User: The target is acyl carrier protein from Fulvivirga.

Target sequence: MANNVDKDKIQNFIINELSALLKIDSDKIDPSIEFLNLGIDSLTGLNLMTKLENLLKMELDPIMFWNYPTIEKLSEHLSTKTSAL

Starting binder: SLEEVREELKSQVEDLIEELEEDAEDAIDLRHLEILRMLLEILSDPDATIAERNAAQYVVLKFAKRKGRLGEYVEAAEAMNAVMAEAHREMNQ

This is the structural model for those sequences.
């Protein structure tokens, strides 16, 4: 498998979930743009993080969006913490 | 208004701190209390950014969900999120 498969899997999962939640095409979701600038509010963020916790089988730090405010940064961080993808 | 959002979030965080201080037993509870106290300090600053207010709202909702009480917060969160989204658009014109 490629060396960054877990990061890519997490990033694609987030993009697909946000595509469904925001009802926009996944190719319109720029992973380098801050969540707030993508129009993601706290309720959408909660829904996304709940799905991530279920995927990863772990509770995520409540301030995760604060520390990692883009899809790219969040996915990179989570790839270092998980072995279960 | 953004000031009303900040005041409501501050009140919600204060309530959650009080509840958790009564029930705190383990390292996870202590981490959560630390986070809530940090949010209270941030929300006490009238210059708290929209990003900081949005992150605070997220944390409140996460803790409400953990307690099985998310439904009590959703209407207020929708109202506050609308105010923050409008303010964010105006700042980024």
């Amino acid at each position: 498998m490629a060396n960054n498969v877990d990061k890519d899997k997490i990033q694609n999962f987030i993009i697909n979930e946000l595509s469904a939640l925001l009802k926009i095409d996944s190719d319109k979701i720029d992973p380098s743009i801050e969540f707030l600038n993508l129009g993601i509010d706290s309720l959408t963020g909660l829904n996304l993080m709940t799905k991530l916790e279920n995927l990863l089988k772990m509770e995520l730090d409540p301030i995760m969006f604060w520390n990692y405010p883009t899809i790219e940064k969040l996915s990179e961080h989570l790839s270092t913490k998980t072995s279960a993808l | 208004s953004l000031e009303e959002v900040r005041e409501e979030l501050k009140s919600q965080v204060e309530d959650l701190i009080e509840e958790l201080e009564e029930d705190a037993e383990d390292a996870i509870d202590l981490r959560h209390l630390e986070i809530l106290r940090m949010l209270l300090e941030i929300l006490s600053d009238p210059d708290a950014t929209i990003a900081e207010r949005n992150a605070a709202q997220y944390v409140v909702l996460k803790f409400a969900k953990r307690k099985g009480r998310l439904g009590e917060y959703v209407e207020a969160a929708e109202a506050m999120n609308a105010v923050m989204a409008e303010a964010h658009r105006e700042m980024n014109q």

Advisor: All structures and binding outcomes here are computed predictions, and none comes from an experiment.

User: Can you tell me whether E52D+L70Y improves or worsens binding to the target?

Advisor: It is predicted to worsen binding greatly, so the starting design stays. The binder's E52 lies against target W66, and its L70 against target L46. The variant cannot be placed reliably on the target. Aspartate may be too short or tyrosine too bulky, but their effects can't be separated.

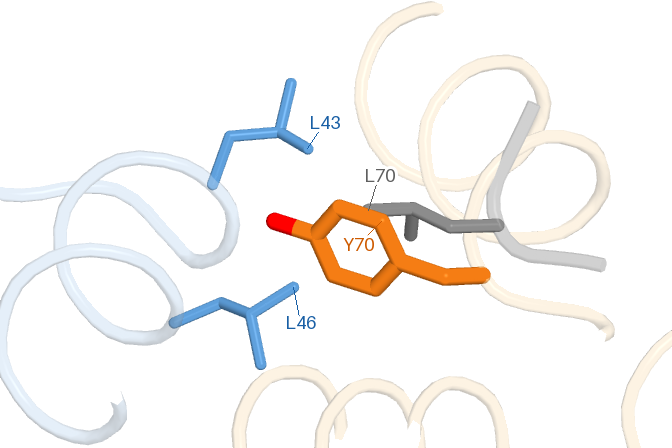
L70Y near target L43 and L46, overlaid on the earlier pose, with the old side chain gray, the new one orange and target residues blue. Here and below, any dashes link polar atoms that lie close in one sampled model; the description keeps to bonds found in a majority of the models.

User: If the R66H variant were made, would it lose grip on the target?

Advisor: Yes, its predicted grip loosens sharply. The binder's R66 only grazes target E59, yet histidine leaves no dependable binding pose. A long, positive side chain may matter beside that acid, though so light a contact hardly explains so large a loss.

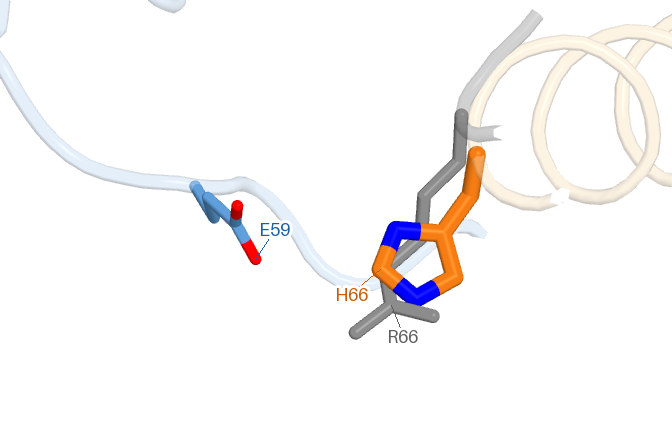
R66H beside target E59.

User: Could A51G+A55L+L61Y cost the binder some of its grip?

Advisor: Yes, a great deal of it, in the prediction. The binder's A51 brushes target L36, A55 rests on target W66, and L61 covers target S42 and L43. The variant has no trustworthy placement. Glycine could weaken the helix, or either larger residue could fit badly.

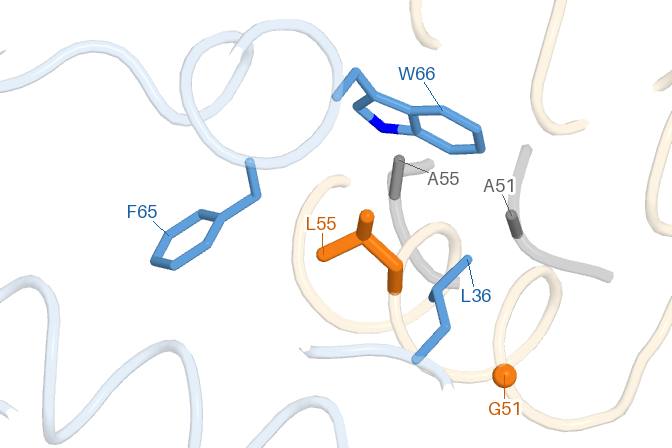
A55L and A51G near target L36, F65 and W66.

User: Is A55F+E78K something I'd regret ordering, binding-wise?

Advisor: No, it is predicted to improve binding and becomes the best design so far. Where alanine reaches only target W66, the binder's F55 spreads across target P62, I63, F65 and W66. Binder L39 and I42 leave W66, while A51 joins it. Position 78 skims target L43 with either charge. An aromatic ring filling this hydrophobic patch is the likely explanation, though neither mutation is tested alone.

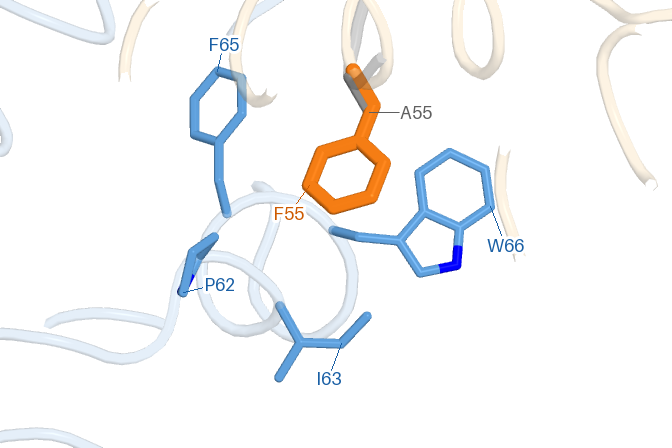
A55F among target P62, I63, F65 and W66.

User: Does E22A disrupt the binder's association with the target?

Advisor: No, predicted association is about the same. Position 22, in the binder's first helix, makes no lasting contact with the target as either residue. The mutation is not kept.

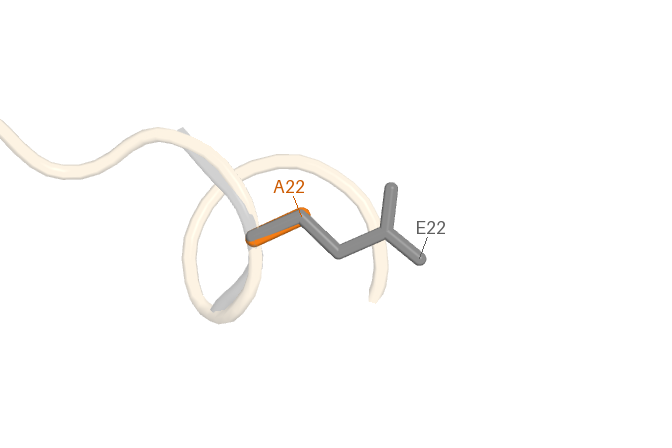
E22A, with no target residue near enough to draw.

User: Assess whether K62I+A77P is likely to gain or lose affinity.

Advisor: It is expected to lose a lot of affinity. The binder's K62 lies along target L46 and P62 and forms a salt bridge with target E53, while its A77 touches target L43. The variant finds no convincing pose. Isoleucine removes the charge and proline probably distorts the fourth helix, so either could be responsible.

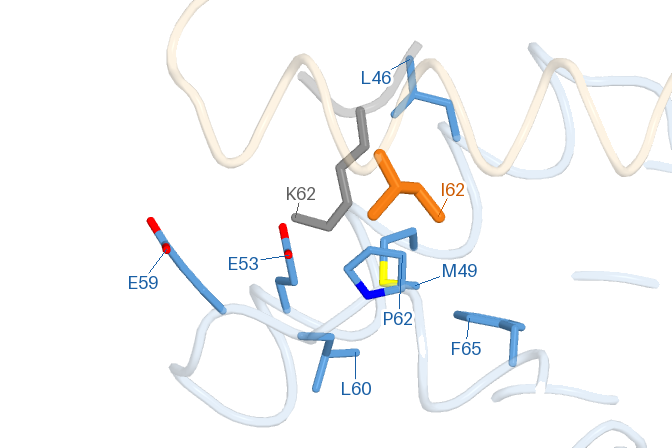
K62I near target L46, M49, E53 and P62.

User: Does K62L on its own improve or worsen binding?

Advisor: It worsens predicted binding severely. The binder's L62 meets target M49, P62 and F65, but gives up L46 and the salt bridge to E53. Binder R31, H32 and A51 also lose packing contacts. Lysine apparently suits this spot because its carbon chain covers hydrophobic surface while its tip reaches an acid, and leucine can only do the first.

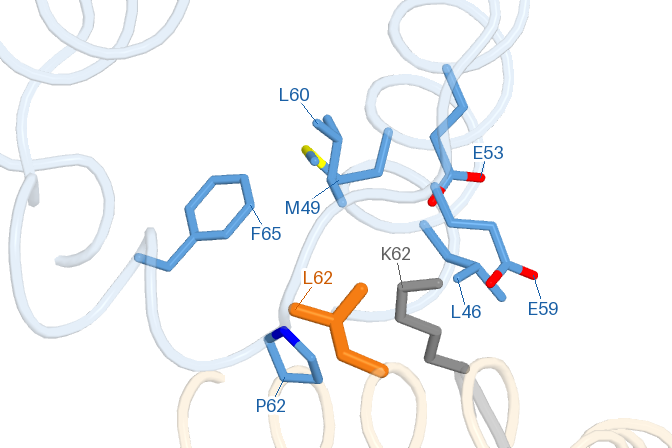
K62L near target M49, E53, P62 and F65.

User: If R31I+I35L were made, would it lose grip?

Advisor: Yes, the modelled grip is far weaker. In the binder's second helix, R31 forms a salt bridge with target D61, whereas I31 has no persistent partner. Binder L35 keeps target P62 and adds I63, but the hydrogen bond from binder N54 to the backbone of target S42 disappears. The lost charge pair is a plausible cause, though I35L may contribute.

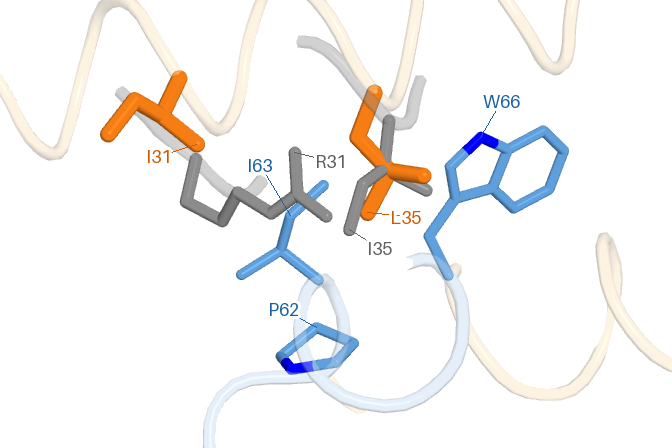
I35L and R31I near target P62, I63 and W66, with the old binder overlaid on the new pose.

User: Could L61R+N81T cost the binder some grip?

Advisor: Yes, the predicted loss is large, and no reliable pose remains. The binder's L61 sits against target S42 and L43, and its N81 hydrogen-bonds to target D41 and S42. Arginine brings charge to a partly greasy spot, and threonine may be too short to make those bonds.

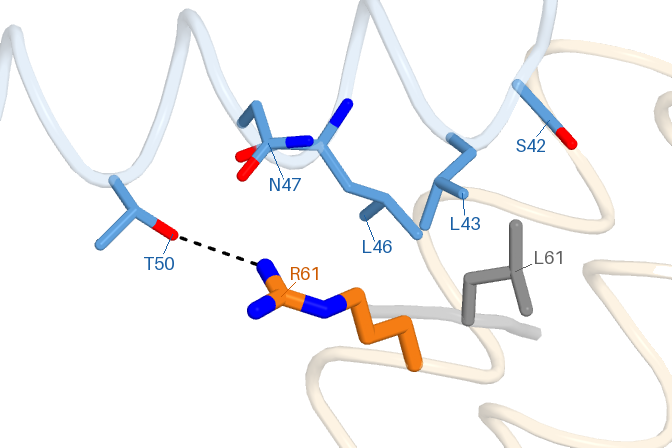
L61R near target S42, L43 and L46.

User: Would I regret ordering Y58T+H88W?

Advisor: Probably, as predicted binding gets worse. The binder's Y58 spans target S42, G45, L46, M49, P62 and F65, and threonine retains only S42. Binder W88 preserves histidine's contact with target L36 and its hydrogen bond to N37. That points to the missing tyrosine ring as the likelier cause, without proving it.

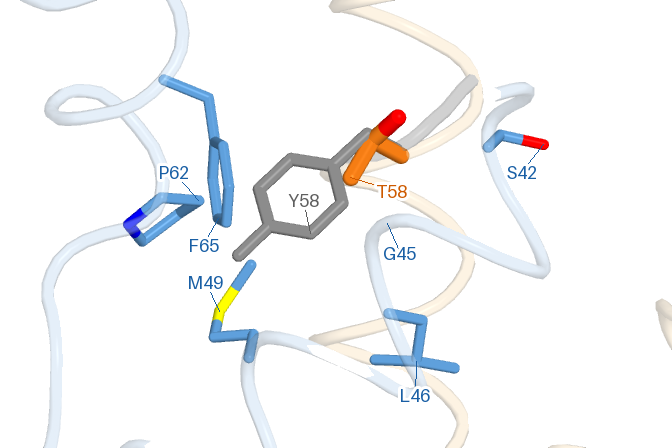
Y58T facing target S42, G45, L46, M49, P62 and F65.

User: Does L61A+A77M disrupt association?

Advisor: Yes, modelled association is badly disrupted, with no credible placement on the target. The binder's L61 and A77 both touch target L43. Alanine may leave a gap at 61, and methionine may crowd 77. If the pair swaps bulk from one position to the other, the site doesn't appear to accept the trade.

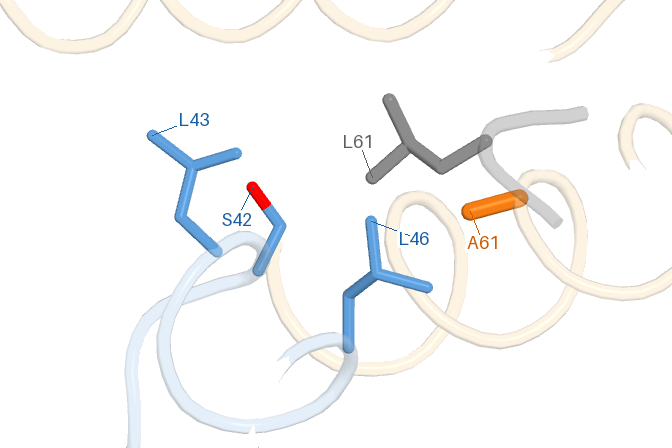
L61A beside target S42, L43 and L46.

User: Is I50L+K65T+N81P likely to gain or lose affinity?

Advisor: It is predicted to lose affinity heavily, and its pose is uncertain. The binder's I50 is at the fringe of target L36, K65 leans on target L46, and N81 bonds to target D41 and S42. Proline cannot make those side-chain hydrogen bonds and tends to kink helices. That makes it a suspect, though the other mutations may share the blame.

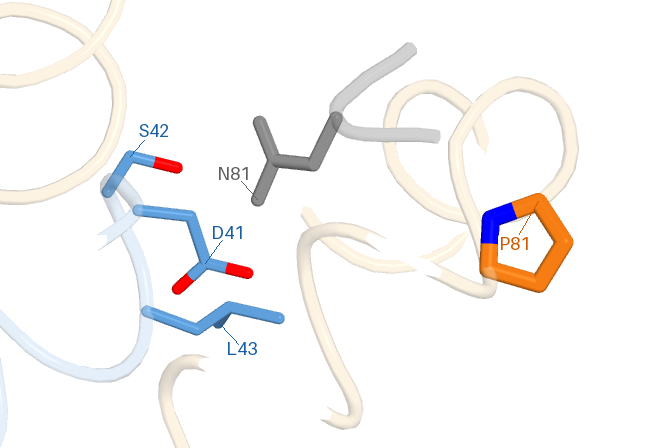
N81P near target D41, S42 and L43, overlaid on the earlier pose.

User: Can you tell me whether K62F improves or worsens binding?

Advisor: It worsens predicted binding, though less than leucine does. The binder's F62 contacts target M49 and P62 but loses L46 and the E53 salt bridge, and binder F55 slips off target F65. Again, hydrophobic bulk seems a poor substitute for the charge.

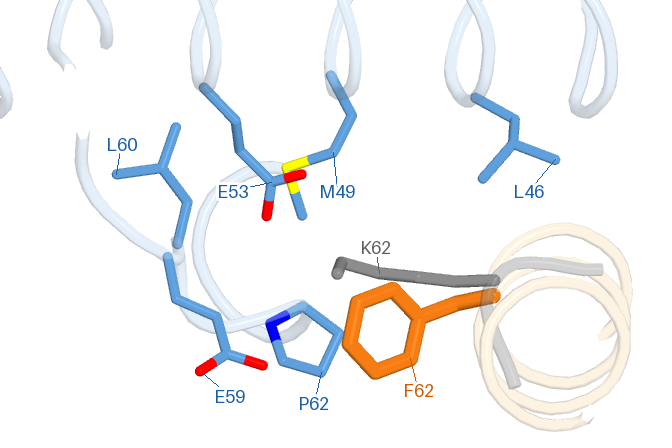
K62F near target L46, M49, E53 and P62.

User: Would the R53L variant lose grip?

Advisor: No, its predicted grip tightens, and it is now the best design so far. Neither residue at binder position 53 holds a contact with the target. Binder Y58 even loses target S42, and binder A77 loses target L43, so the contacts don't explain the gain. Leucine might stabilize the third helix, but that is a guess.

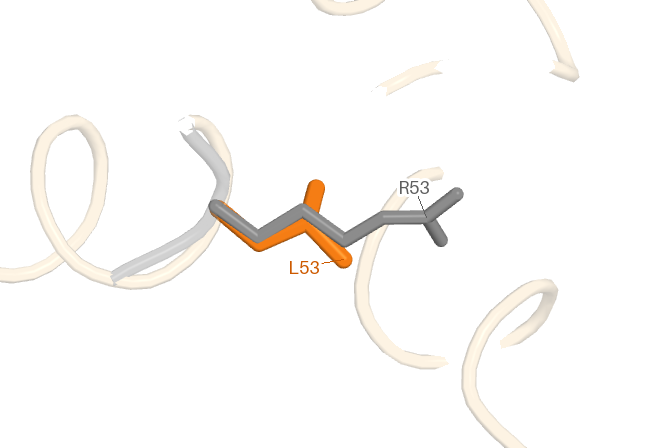
R53L, with no target residue close enough to show.

User: Could F55L+L61R+K62Y cost some grip?

Advisor: Yes, the computed grip falls steeply, and the variant has no dependable pose. It alters the binder's ring against target P62, I63, F65 and W66, its leucine against target S42 and L43, and its salt bridge to target E53. Any of these could account for the loss.

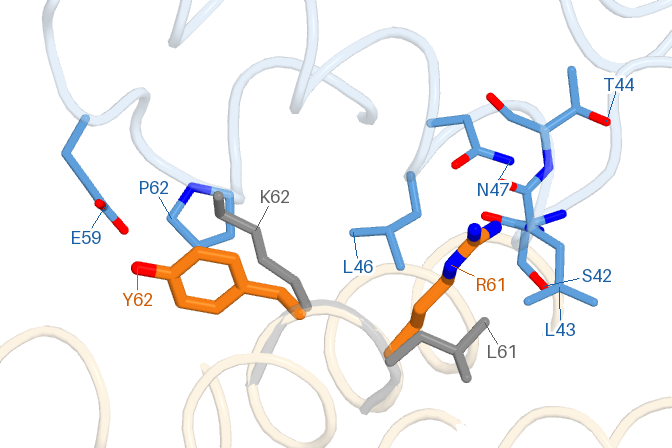
K62Y and L61R near target S42, L43, L46 and P62, overlaid on the earlier pose.

User: Is V74E something I'd regret ordering?

Advisor: Not really, since predicted binding is essentially unchanged. The binder's V74 has no regular partner on the target, and glutamate just brushes target L43. Binder I50 and K78 settle against target L36 and L43 respectively, without evident benefit. The mutation is not carried forward.

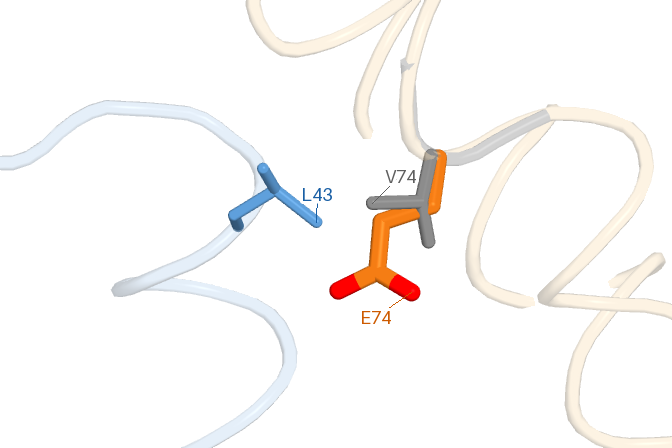
V74E beside target L43.

User: Does A51F+E52F+K62F disrupt association?

Advisor: Yes, strongly, according to the prediction. Binder position 51 shifts from target W66 to L36, and position 52 stays on W66. Binder F62 keeps target P62 but loses L46 and E53. Binder K65 gains a hydrogen bond to target T50, while I28, R31 and H32 lose packing. K62F is already unfavorable alone, and the extra rings evidently don't rescue it.

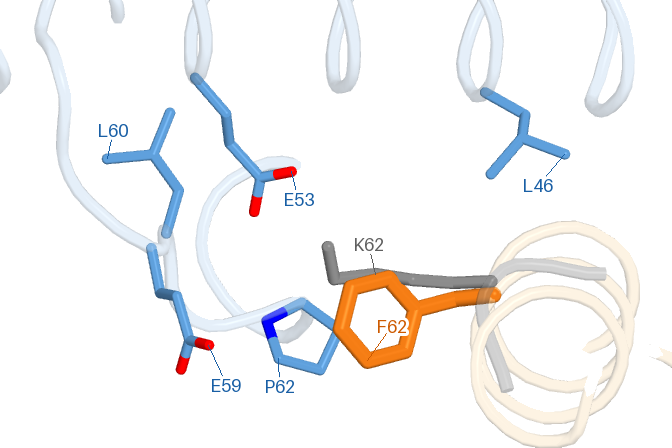
K62F near target L46, E53 and P62.

User: Assess whether I28T+H32Y+A76S is likely to gain or lose affinity.

Advisor: It is expected to gain affinity and becomes the best design so far. Binder Y32 rests on target P62 as histidine does, T28 touches target E59 more lightly than isoleucine, and position 76 stays out of contact. Binder I50 picks up target L36, while binder Y58 and A77 regain target S42 and L43. Tyrosine's broader ring may seat better on the proline, but no single mutation can be credited.

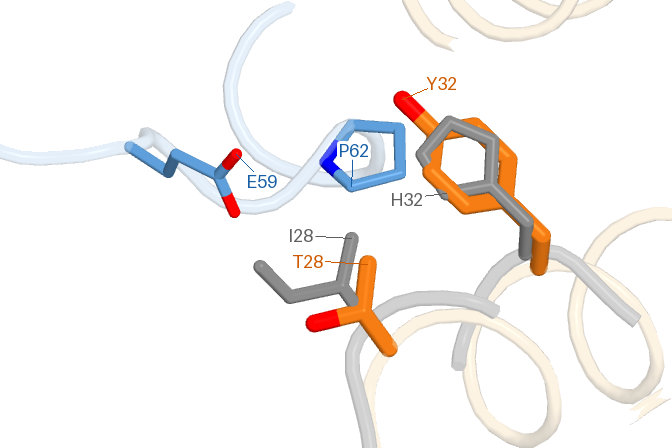
H32Y and I28T near target E59 and P62.

User: Does T28I+F55G+K78E improve or worsen binding?

Advisor: It worsens predicted binding by a wide margin. Binder positions 28 and 78 only graze target E59 and L43, before and after. G55 loses target P62, I63 and F65 and scarcely reaches W66. Binder L39 and I42 return to W66, apparently without making up for it. Removing the ring, along with glycine's poor fit to helices, is the likeliest cause.

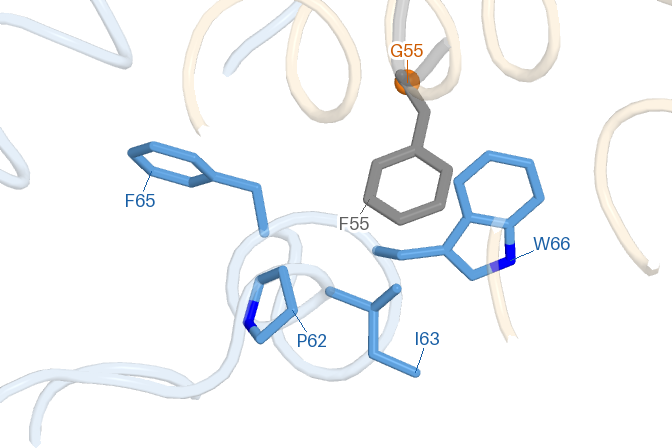
F55G facing target P62, I63, F65 and W66.

User: Which design is best overall?

Advisor: The one carrying A55F+E78K, R53L and I28T+H32Y+A76S. It is predicted to bind far better than the starting design, and its interface is modelled with confidence.

Final binder: SLEEVREELKSQVEDLIEELEEDAEDATDLRYLEILRMLLEILSDPDATIAELNFAQYVVLKFAKRKGRLGEYVESAKAMNAVMAEAHREMNQ

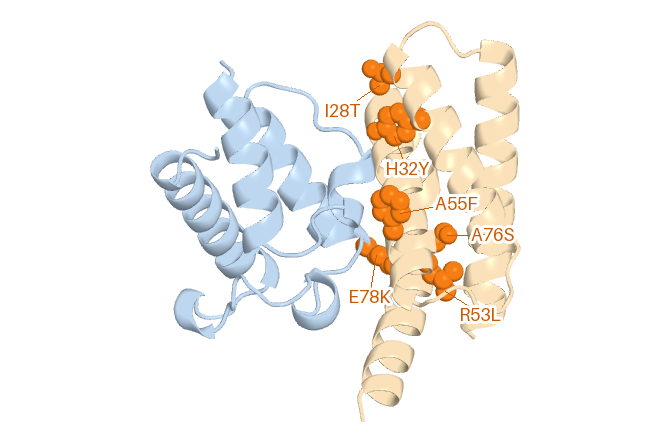
The whole final complex, with the target pale blue, the binder pale orange and side chains that differ from the start as orange spheres.

User: What does this target want from a binder?

Advisor: The predictions favor aromatic rings at the center, supplied by the binder's third helix. F55 covers target P62, I63, F65 and W66, and Y58 covers the neighboring surface around target G45, L46 and M49. Beside them, the favored arrangement has a medium hydrophobic residue, binder L61, and a small one, binder A77, against target L43. Binder Y32 and I35 close over target P62.

Around that core, the predictions favor long, positive side chains facing the target's acids: binder K62 with E53, R31 with D61, and R66 with E59. Single mutations support this at 62 and 66, while the evidence at 31 comes from a pair. Hydrogen-bonding residues complete the site, with binder N54 reaching the backbone of target S42, N81 reaching D41 and S42, and H88 reaching N37.

They argue against trading those positive charges for hydrophobic bulk, shrinking the rings at 55 and 58, replacing L61, or putting proline or glycine into the contacting helices, though much of this rests on combined mutations. Binder positions 22 and 74 tolerate the changes tried, and R53L suggests that a position outside the interface can still improve predicted binding.